Designing a minibinder against a HEPN domain

The target, a HEPN domain-containing protein from the Microgenomates group, posed a problem of mixed chemistry. Its largely helical site placed aromatic and aliphatic side chains among acids and bases, so a binder had to cover nonpolar surface while accommodating charges of both signs.

Target sequence: MQSKEKEEFINAWVKSGQEDLDVAEDLFKKKRYSYSLFFCHLSLEKILKAVFIAKNDDAPPPLHDLIKLCQKCGIKLNESKVKDLTEISSFNIEARYDVMKEKLYKKATVIFTKGYLSKTTLLFKQFEKLIS

Starting minibinder, 64 residues: MKNLTPKEIIEIMKEDPGSLTIDEIQELKDSAPRQVFKQGGSYKLAEEVLSVADEALLEVLFNN

Predicted structure:
Amino acid sequence: MQSKEKEEFINAWVKSGQEDLDVAEDLFKKKRYSYSLFFCHLSLEKILKAVFIAKNDDAPPPLHDLIKLCQKCGIKLNESKVKDLTEISSFNIEARYDVMKEKLYKKATVIFTKGYLSKTTLLFKQFEKLIS
Amino acid sequence: MKNLTPKEIIEIMKEDPGSLTIDEIQELKDSAPRQVFKQGGSYKLAEEVLSVADEALLEVLFNN
Repeated sequence: MQSKEKEEFINAWVKSGQEDLDVAEDLFKKKRYSYSLFFCHLSLEKILKAVFIAKNDDAPPPLHDLIKLCQKCGIKLNESKVKDLTEISSFNIEARYDVMKEKLYKKATVIFTKGYLSKTTLLFKQFEKLIS
Repeated sequence: MKNLTPKEIIEIMKEDPGSLTIDEIQELKDSAPRQVFKQGGSYKLAEEVLSVADEALLEVLFNN
């Protein structure tokens, strides 16, 4: 796969990741904080998968852990980004398992959610720049 | 579920998203674009799977 098809496949992941971020913002406005955080994870997963395709010319791995995806993409992370991405990765895990959903609901306050929504927006833009 | 085509995945997620768990939607979301990439299929199908999966996730999350 090369040139135009690869670019279009990358753009599909980028567009979908941006749509997830827009959904996360809408869910925040609707006061669905735990669901907003779930979509924060989805947005970063998709942009990192776009980065993977751009760098490796291969189908992205079926991974949901953002740290592992960054490692597969060859992205170097400082301690602050490791902390943030580790926390954001937990939003997907906690939302997927019934026994862990209460943990996510409990920590998903207005302040916590707005904070991670802001961090996710910044990280998304930073990762998006790696595609060009 | 693992043997579904991208078109079948789209139809399932559109027809009755409430019949799917978050785990099932996530698995379908990963498998169908990977099939399209590996088989040289239409990027539009991959884009549609991702969009429909988002809509299905919203439906499941809102309805608990």

The binder met the site with its second and third helices. Each mutant was made from the best design so far, called the parent, and compared with it. All structures and binding outcomes here came from computation, and none was measured.

1. The F37L mutant was predicted to bind more weakly. In the parent, F37 on helix 2 lay against target M1, F9, D57, D58 and A59. The leucine could not be placed reliably, so there were no new contacts to compare. Its shorter, branched side chain may have covered this patch less well. The starting design remained the parent.

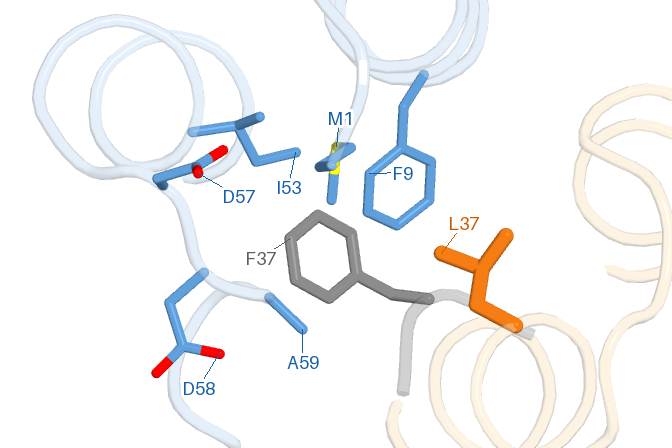
Binder mutation F37L, with the old side chain in gray, the new one in orange, and target M1, F9, I53, D57, D58 and A59 in blue. Here and below, any dashes link polar atoms that lie close in one sampled model; the text counts only contacts that most of the models share.

2. With D23V and Y43S together, the design ranked far higher. On helix 2, binder D23 had formed a salt bridge with target R96, whereas the valine found no steady partner. On helix 3, Y43 had rested on target E8, and the smaller serine touched both E8 and F9. Binder V36 also gained contact with target F9, and binder F37 with target I53. Removing the bulky ring plausibly let the binder settle closer, although this mutant could not separate the two effects. Both mutations were carried forward.

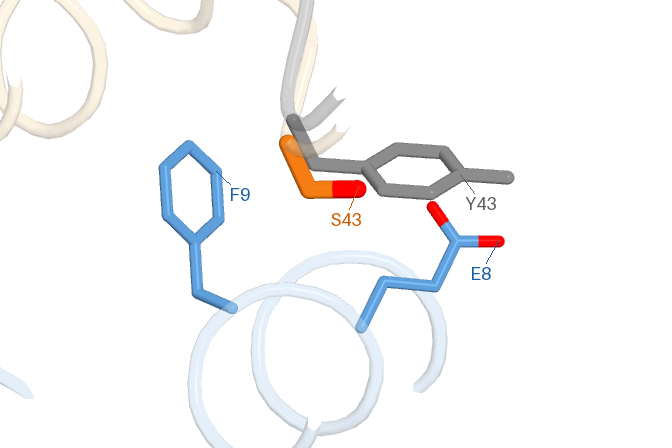
Binder mutation Y43S beside target E8 and F9.

3. F37M improved the modelled interface. The methionine kept the phenylalanine's contacts with target M1, F9, I53 and A59, gave up D58, and reached W13 and P60. Since leucine had underperformed here, albeit in an earlier parent, hydrophobicity alone seemed insufficient. A long, flexible, unbranched chain probably followed this pocket better than either a rigid ring or a branched tip. This mutant became the parent.

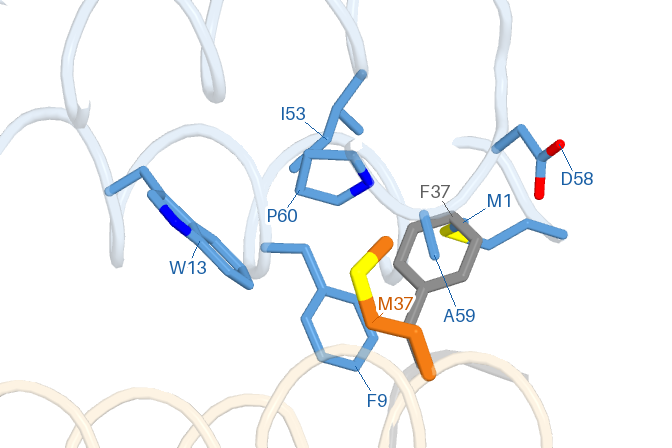
Binder mutation F37M among target M1, F9, W13, I53, D58, A59 and P60.

4. Predicted affinity was far lower for K29A with L61S. Binder K29 on helix 2 had paired with target E45 while lying near the like-charged K49, and alanine did neither. Binder L61 on helix 3 had covered target Y35 and F38 and made a backbone hydrogen bond to Y35, but serine only grazed Y35. Binder M37 also lost target P60. The missing salt bridge, the uncovered aromatic rings or both could have been responsible, and neither mutation was kept.

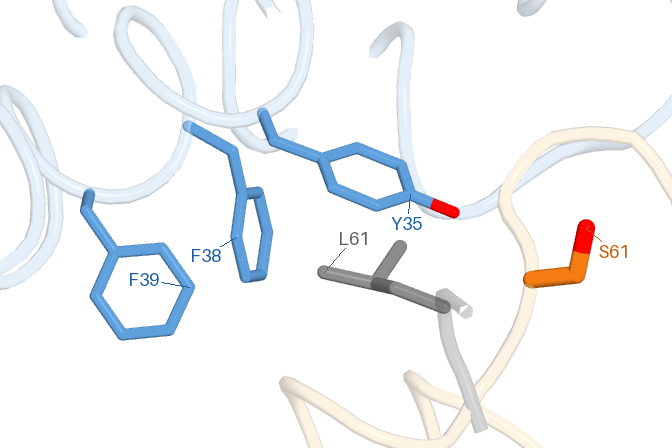
Binder mutation L61S with target Y35, F38 and F39.

5. The mutant carrying S43A and D54S outperformed the parent in silico. Binder A43 stayed against target E8 and F9, though without the serine's hydrogen bond to E8. Farther along helix 3, D54 had formed a salt bridge with target K46 at the price of sitting near the acids E19 and D20. Serine instead hydrogen-bonded to both D20 and K46, as a hydroxyl can by serving as donor and acceptor. Binder L50 gained a backbone hydrogen bond to target K46 and binder L58 gained target L27, while binder M37 lost target P60. Relief of charge repulsion was a reasonable explanation, but the alanine may also have contributed. Both mutations entered the parent.

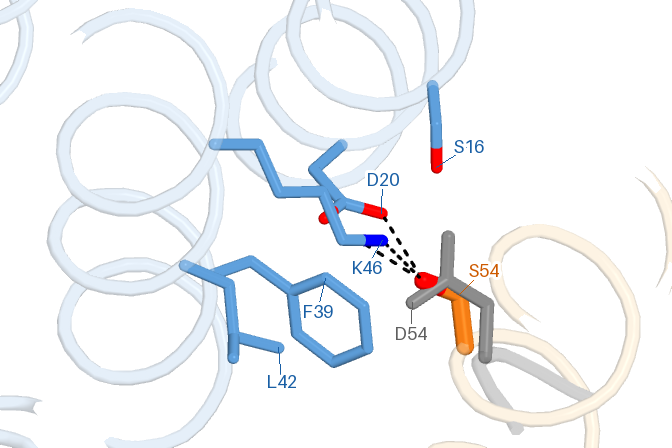
Binder mutation D54S amid target S16, D20, F39, L42 and K46.

6. S42T left predicted affinity about the same. This binder loop residue only brushed target F9 as either serine or threonine, so the added methyl group apparently had little to bury. A salt bridge appeared between binder K38 and target D58 without evident benefit, and the parent was retained.

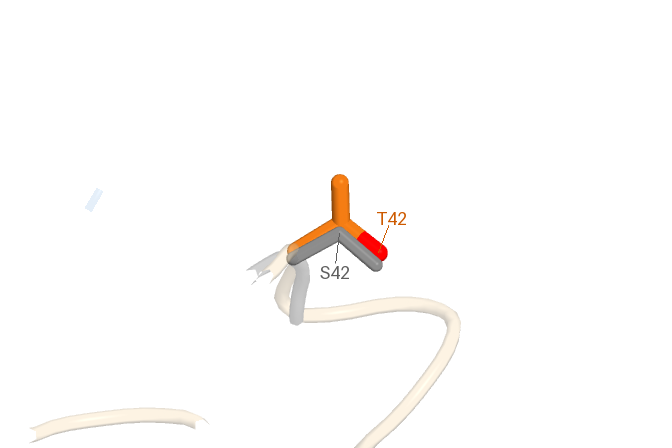
Close-up of binder mutation S42T.

7. Combining P33T with F62L gave a mutant that ranked about level with the parent. Threonine lay against target W13 just as the proline on helix 2 had. At the end of helix 3, F62 had spanned target L27, R32 and Y35, whereas leucine reached only Y35. Elsewhere, binder L50 lost its backbone hydrogen bond, while binder Q26, M37 and K38 picked up target H64, P60 and D58, respectively. Gains and losses may have balanced, and neither mutation was adopted.

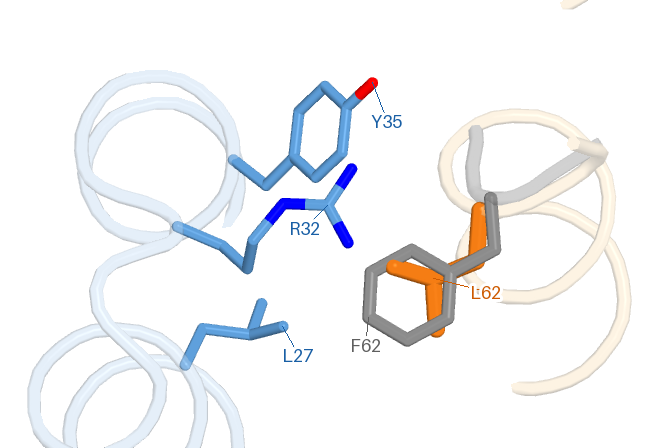
Binder mutation F62L beside target L27, R32 and Y35.

8. V23E made no appreciable difference in silico. In this parent, binder V23 leaned on target R96, and glutamate turned that contact into a salt bridge. Binder E47 also packed against target K15. An exposed ion pair often barely repays the cost of shedding water, which may explain the tie. Tolerance of an acid here also hinted that the earlier gain from D23V with Y43S owed more to position 43. Valine stayed.

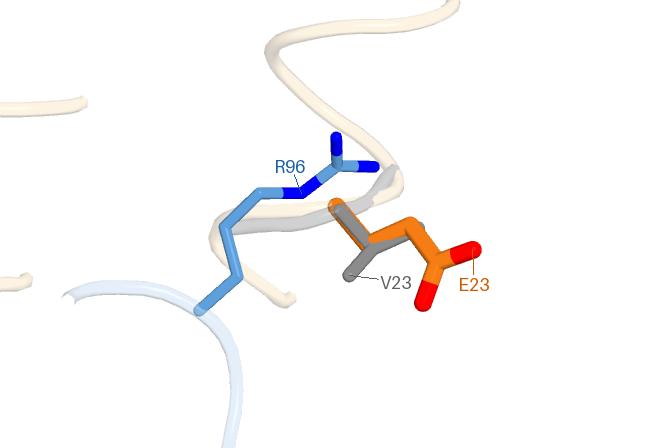
Binder mutation V23E next to target R96.

9. The S42A and E47R mutant was predicted to bind about as tightly as the parent. Alanine in the loop skimmed target F9, as serine had. On helix 3, E47 had touched target A12 and formed a salt bridge with K15, while arginine lay against both without the charge pairing. That bridge seemed dispensable, although a new one between binder K38 and target D58 could have compensated. The parent was unchanged.

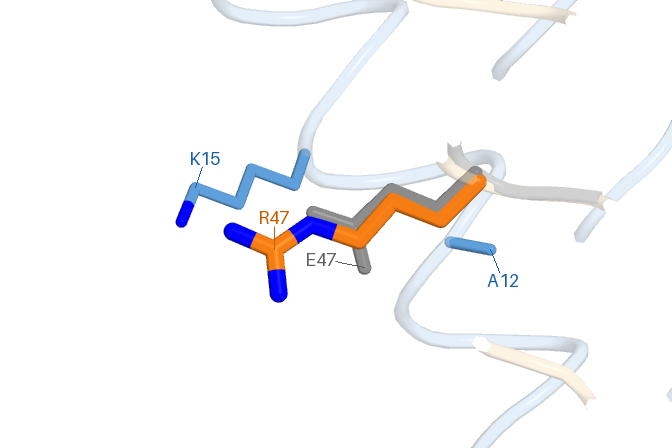
Binder mutation E47R with target A12 and K15.

10. The modelled interface deteriorated sharply with A46F and S54K, both on helix 3. Binder A46 had nestled against target F9 and W13, and phenylalanine added A12. Lysine exchanged the serine's hydrogen bonds to target D20 and K46 for a salt bridge with E19. Meanwhile, binder M37 lost target W13, binder K38 lost target A59, and binder E47 lost its salt bridge. Such scattered losses suggested that one or both larger side chains had wedged the surfaces apart. Both mutations were discarded.

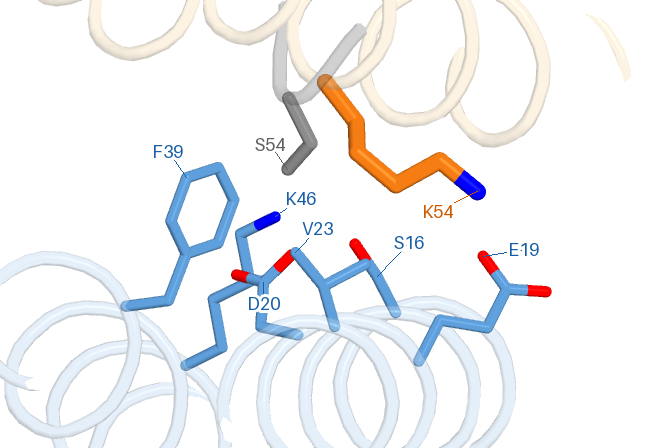
Binder mutation S54K among target S16, E19, D20, V23, F39 and K46.

11. Pairing E11K with V23E scarcely moved the ranking. Binder position 11, on helix 1, had no lasting contact with the target in either form, which probably made the charge reversal harmless. Binder E23 this time only grazed target R96, where valine had packed, so its salt bridge appeared unreliable. Neither mutation was carried forward.

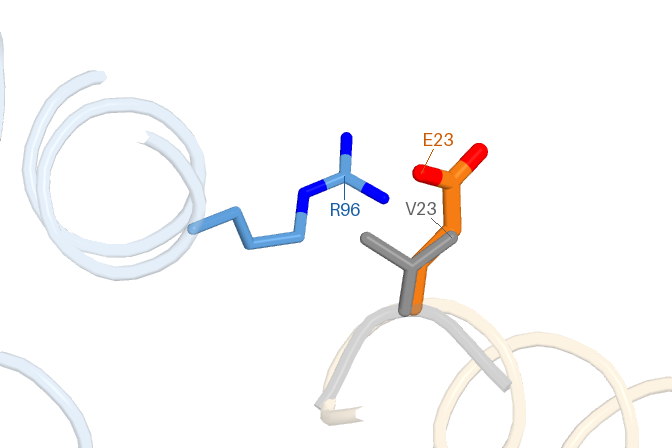
Binder mutation V23E and target R96.

12. P33N with S54D underperformed in silico. Asparagine preserved the proline's contact with target W13. Aspartate restored the salt bridge to target K46, but again put a negative charge beside D20, where serine had made a hydrogen bond. Binder M37 lost target W13 and binder L50 lost its backbone hydrogen bond, although binder Q26 and K38 gained contacts. The result fitted a preference for a neutral residue at position 54, without excluding a cost from P33N. The parent stood.

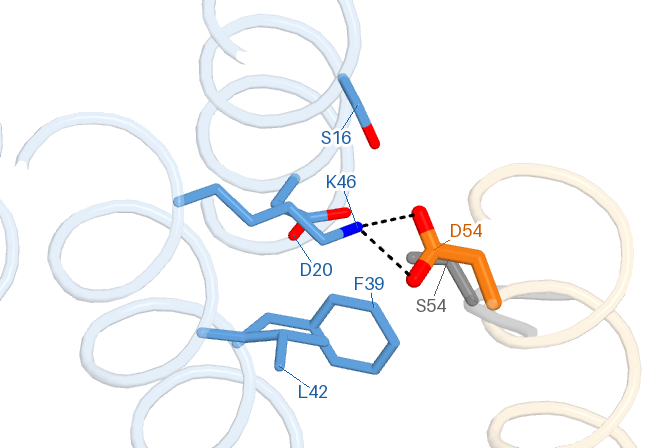
Binder mutation S54D with target S16, D20, F39, L42 and K46.

13. For V23E with V52A, predicted affinity was essentially unchanged. The glutamate again made only glancing contact with target R96, and binder Q26 gained target H64. Binder position 52 belonged to helix 3, but neither valine nor alanine there engaged the target steadily, so trimming it presumably removed nothing the interface needed. The mutations were not kept.

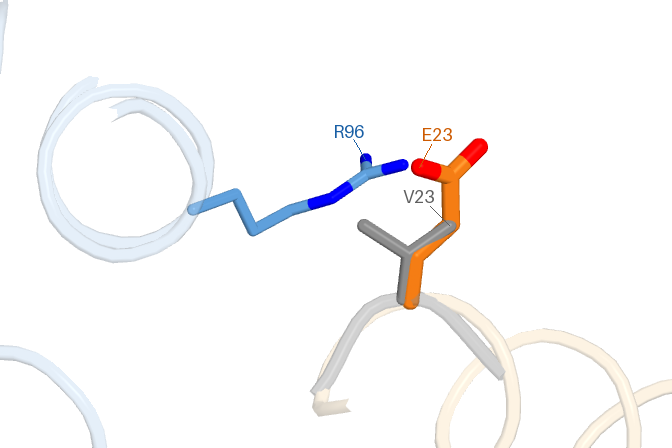
Binder mutation V23E near target R96.

14. S51K ranked alongside the parent. Both serine and lysine at this helix 3 position lay at the fringe of target S16 and E19. The lysine formed no salt bridge with E19, a reminder that nearby opposite charges need not pair. Binder K38 did pair with target D58, to no clear advantage, and serine was retained.

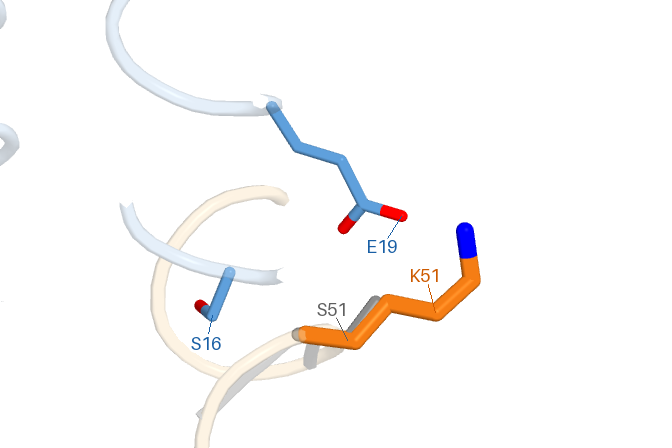
Binder mutation S51K beside target S16 and E19.

15. The K14R and E59A mutant performed much like the parent in silico. Neither binder position, on helices 1 and 3 respectively, held a steady target contact before or after mutation. Exchanging one base for another and removing an acid apparently mattered little away from the contact surface, and the parent remained.

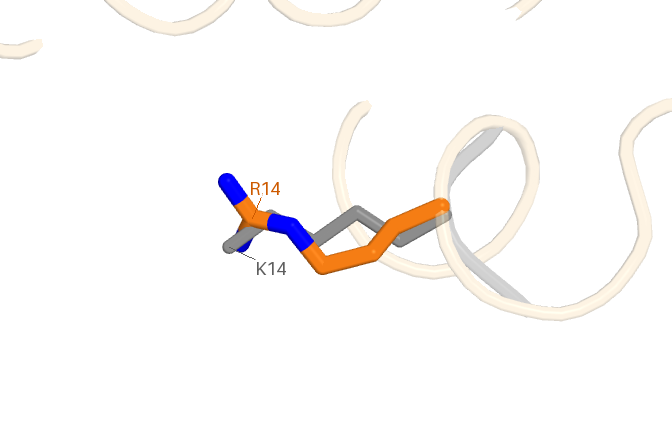
Close-up of binder mutation K14R.

16. With I10V, predicted binding was neither clearly tighter nor weaker. Isoleucine and valine at this helix 1 position both lacked a persistent target partner, and the binder seemed to tolerate the loss of a methylene group. Isoleucine was kept.

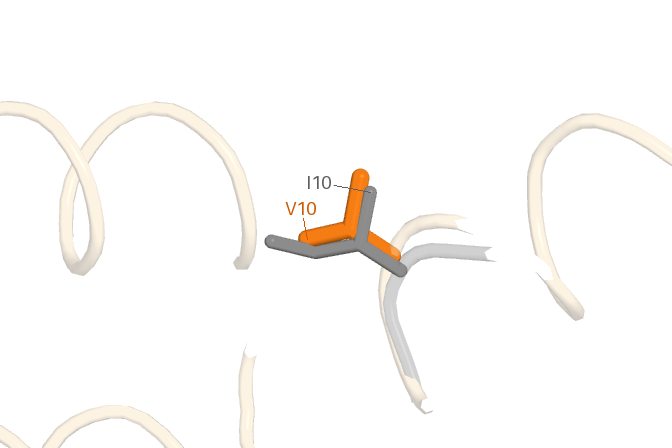
Close-up of binder mutation I10V.

17. P33T on its own ranked about the same as the parent. Threonine again took over the proline's contact with target W13. Binder I22, Q26 and M37 gained target R96, H64 and P60, respectively, while binder E47 lost target A12 and binder L50 lost its backbone hydrogen bond. The proline ring therefore seemed unnecessary for covering W13, but threonine offered no advantage and was not adopted.

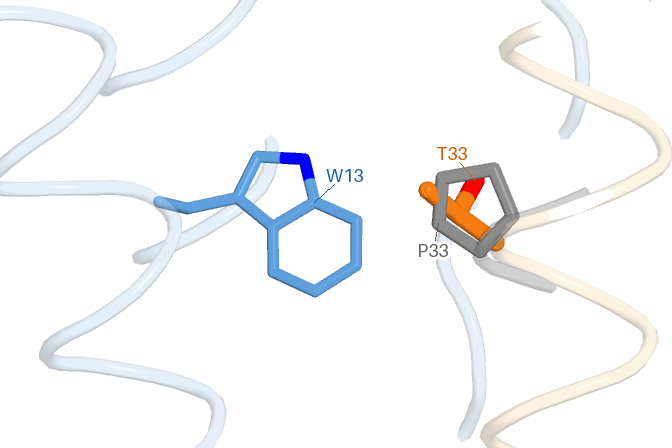
Binder mutation P33T against target W13.

18. The mutant with I22W and A43Y was predicted to bind far more weakly. Binder I22 on helix 2 had touched target F38, and tryptophan extended that footprint to A95, R96 and K101. Tyrosine kept the alanine's contact with target F9 but lost E8, and binder M37 slipped off target W13. Crowding at position 43 would agree with the large gain seen when tyrosine was removed, although the tryptophan could also have been costly despite its wider reach. Both mutations were dropped.

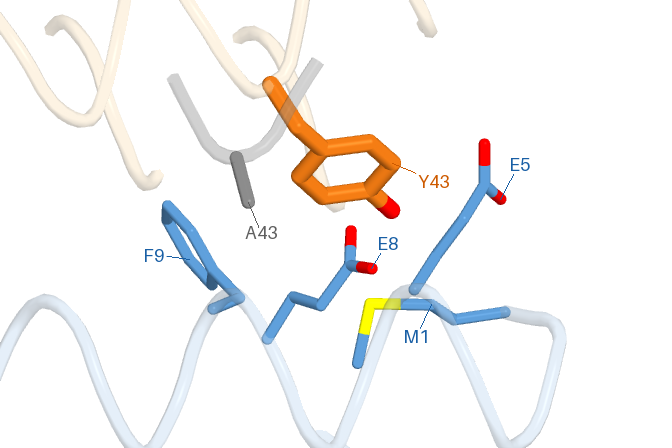
Binder mutation A43Y among target M1, E5, E8 and F9.

19. L57I neither improved nor worsened the modelled interface appreciably. Leucine on helix 3 had rested on target F38, and isoleucine touched both F38 and F39. Binder L61 lost its own contact with target F38, while binder K38 gained the salt bridge to target D58. The shifted branch seemed to redistribute packing without adding to it, and leucine stayed.

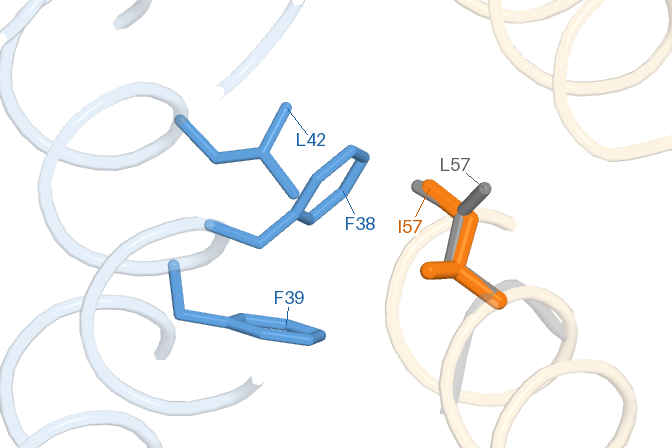
Binder mutation L57I with target F38, F39 and L42.

The best design overall was mutant 5, which differed from the start by D23V, F37M, Y43A and D54S. It ranked far higher than the starting design, and its interface was predicted with confidence.

Final sequence: MKNLTPKEIIEIMKEDPGSLTIVEIQELKDSAPRQVMKQGGSAKLAEEVLSVASEALLEVLFNN

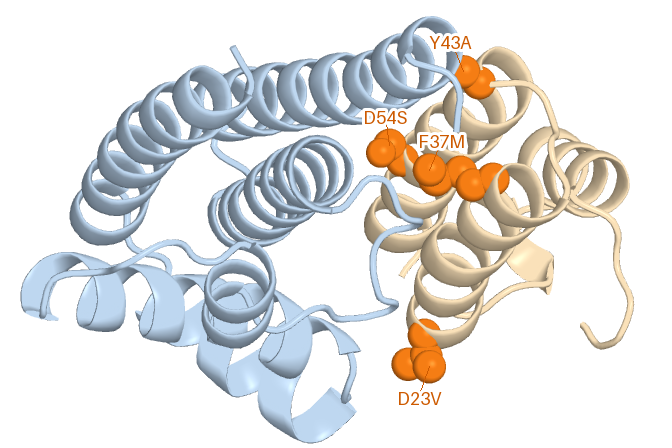
The final complex, with the target in pale blue, the binder in pale orange, and side chains that differ from the start as orange spheres.

Taken together, the predictions favored a binder that covered two nonpolar patches and respected the charges between them. Around target F9, W13 and I53, they preferred flexible methionine at binder position 37 to phenylalanine, and phenylalanine to leucine. Small side chains at binder positions 43 and 46 also appeared to suit this patch, alongside binder P33, V36 and L50. At the patch formed by target L27, Y35, F38 and F39, the favored design used hydrophobic residues at binder positions 22, 57, 58, 61 and 62, with conservative replacements tolerated at 57 and 62.

Between the patches, the predictions favored a small neutral hydroxyl at binder position 54, bridging target D20 and K46, with binder K29 and D30 paired to target E45 and K49. The changes tried on helix 1 and at binder positions 23, 42, 47, 51, 52 and 59 made little difference. The features to avoid, all inferred from paired mutations, were bulky aromatics at binder positions 22, 43 and 46, either charge at 54, and shortened side chains at 29 and 61.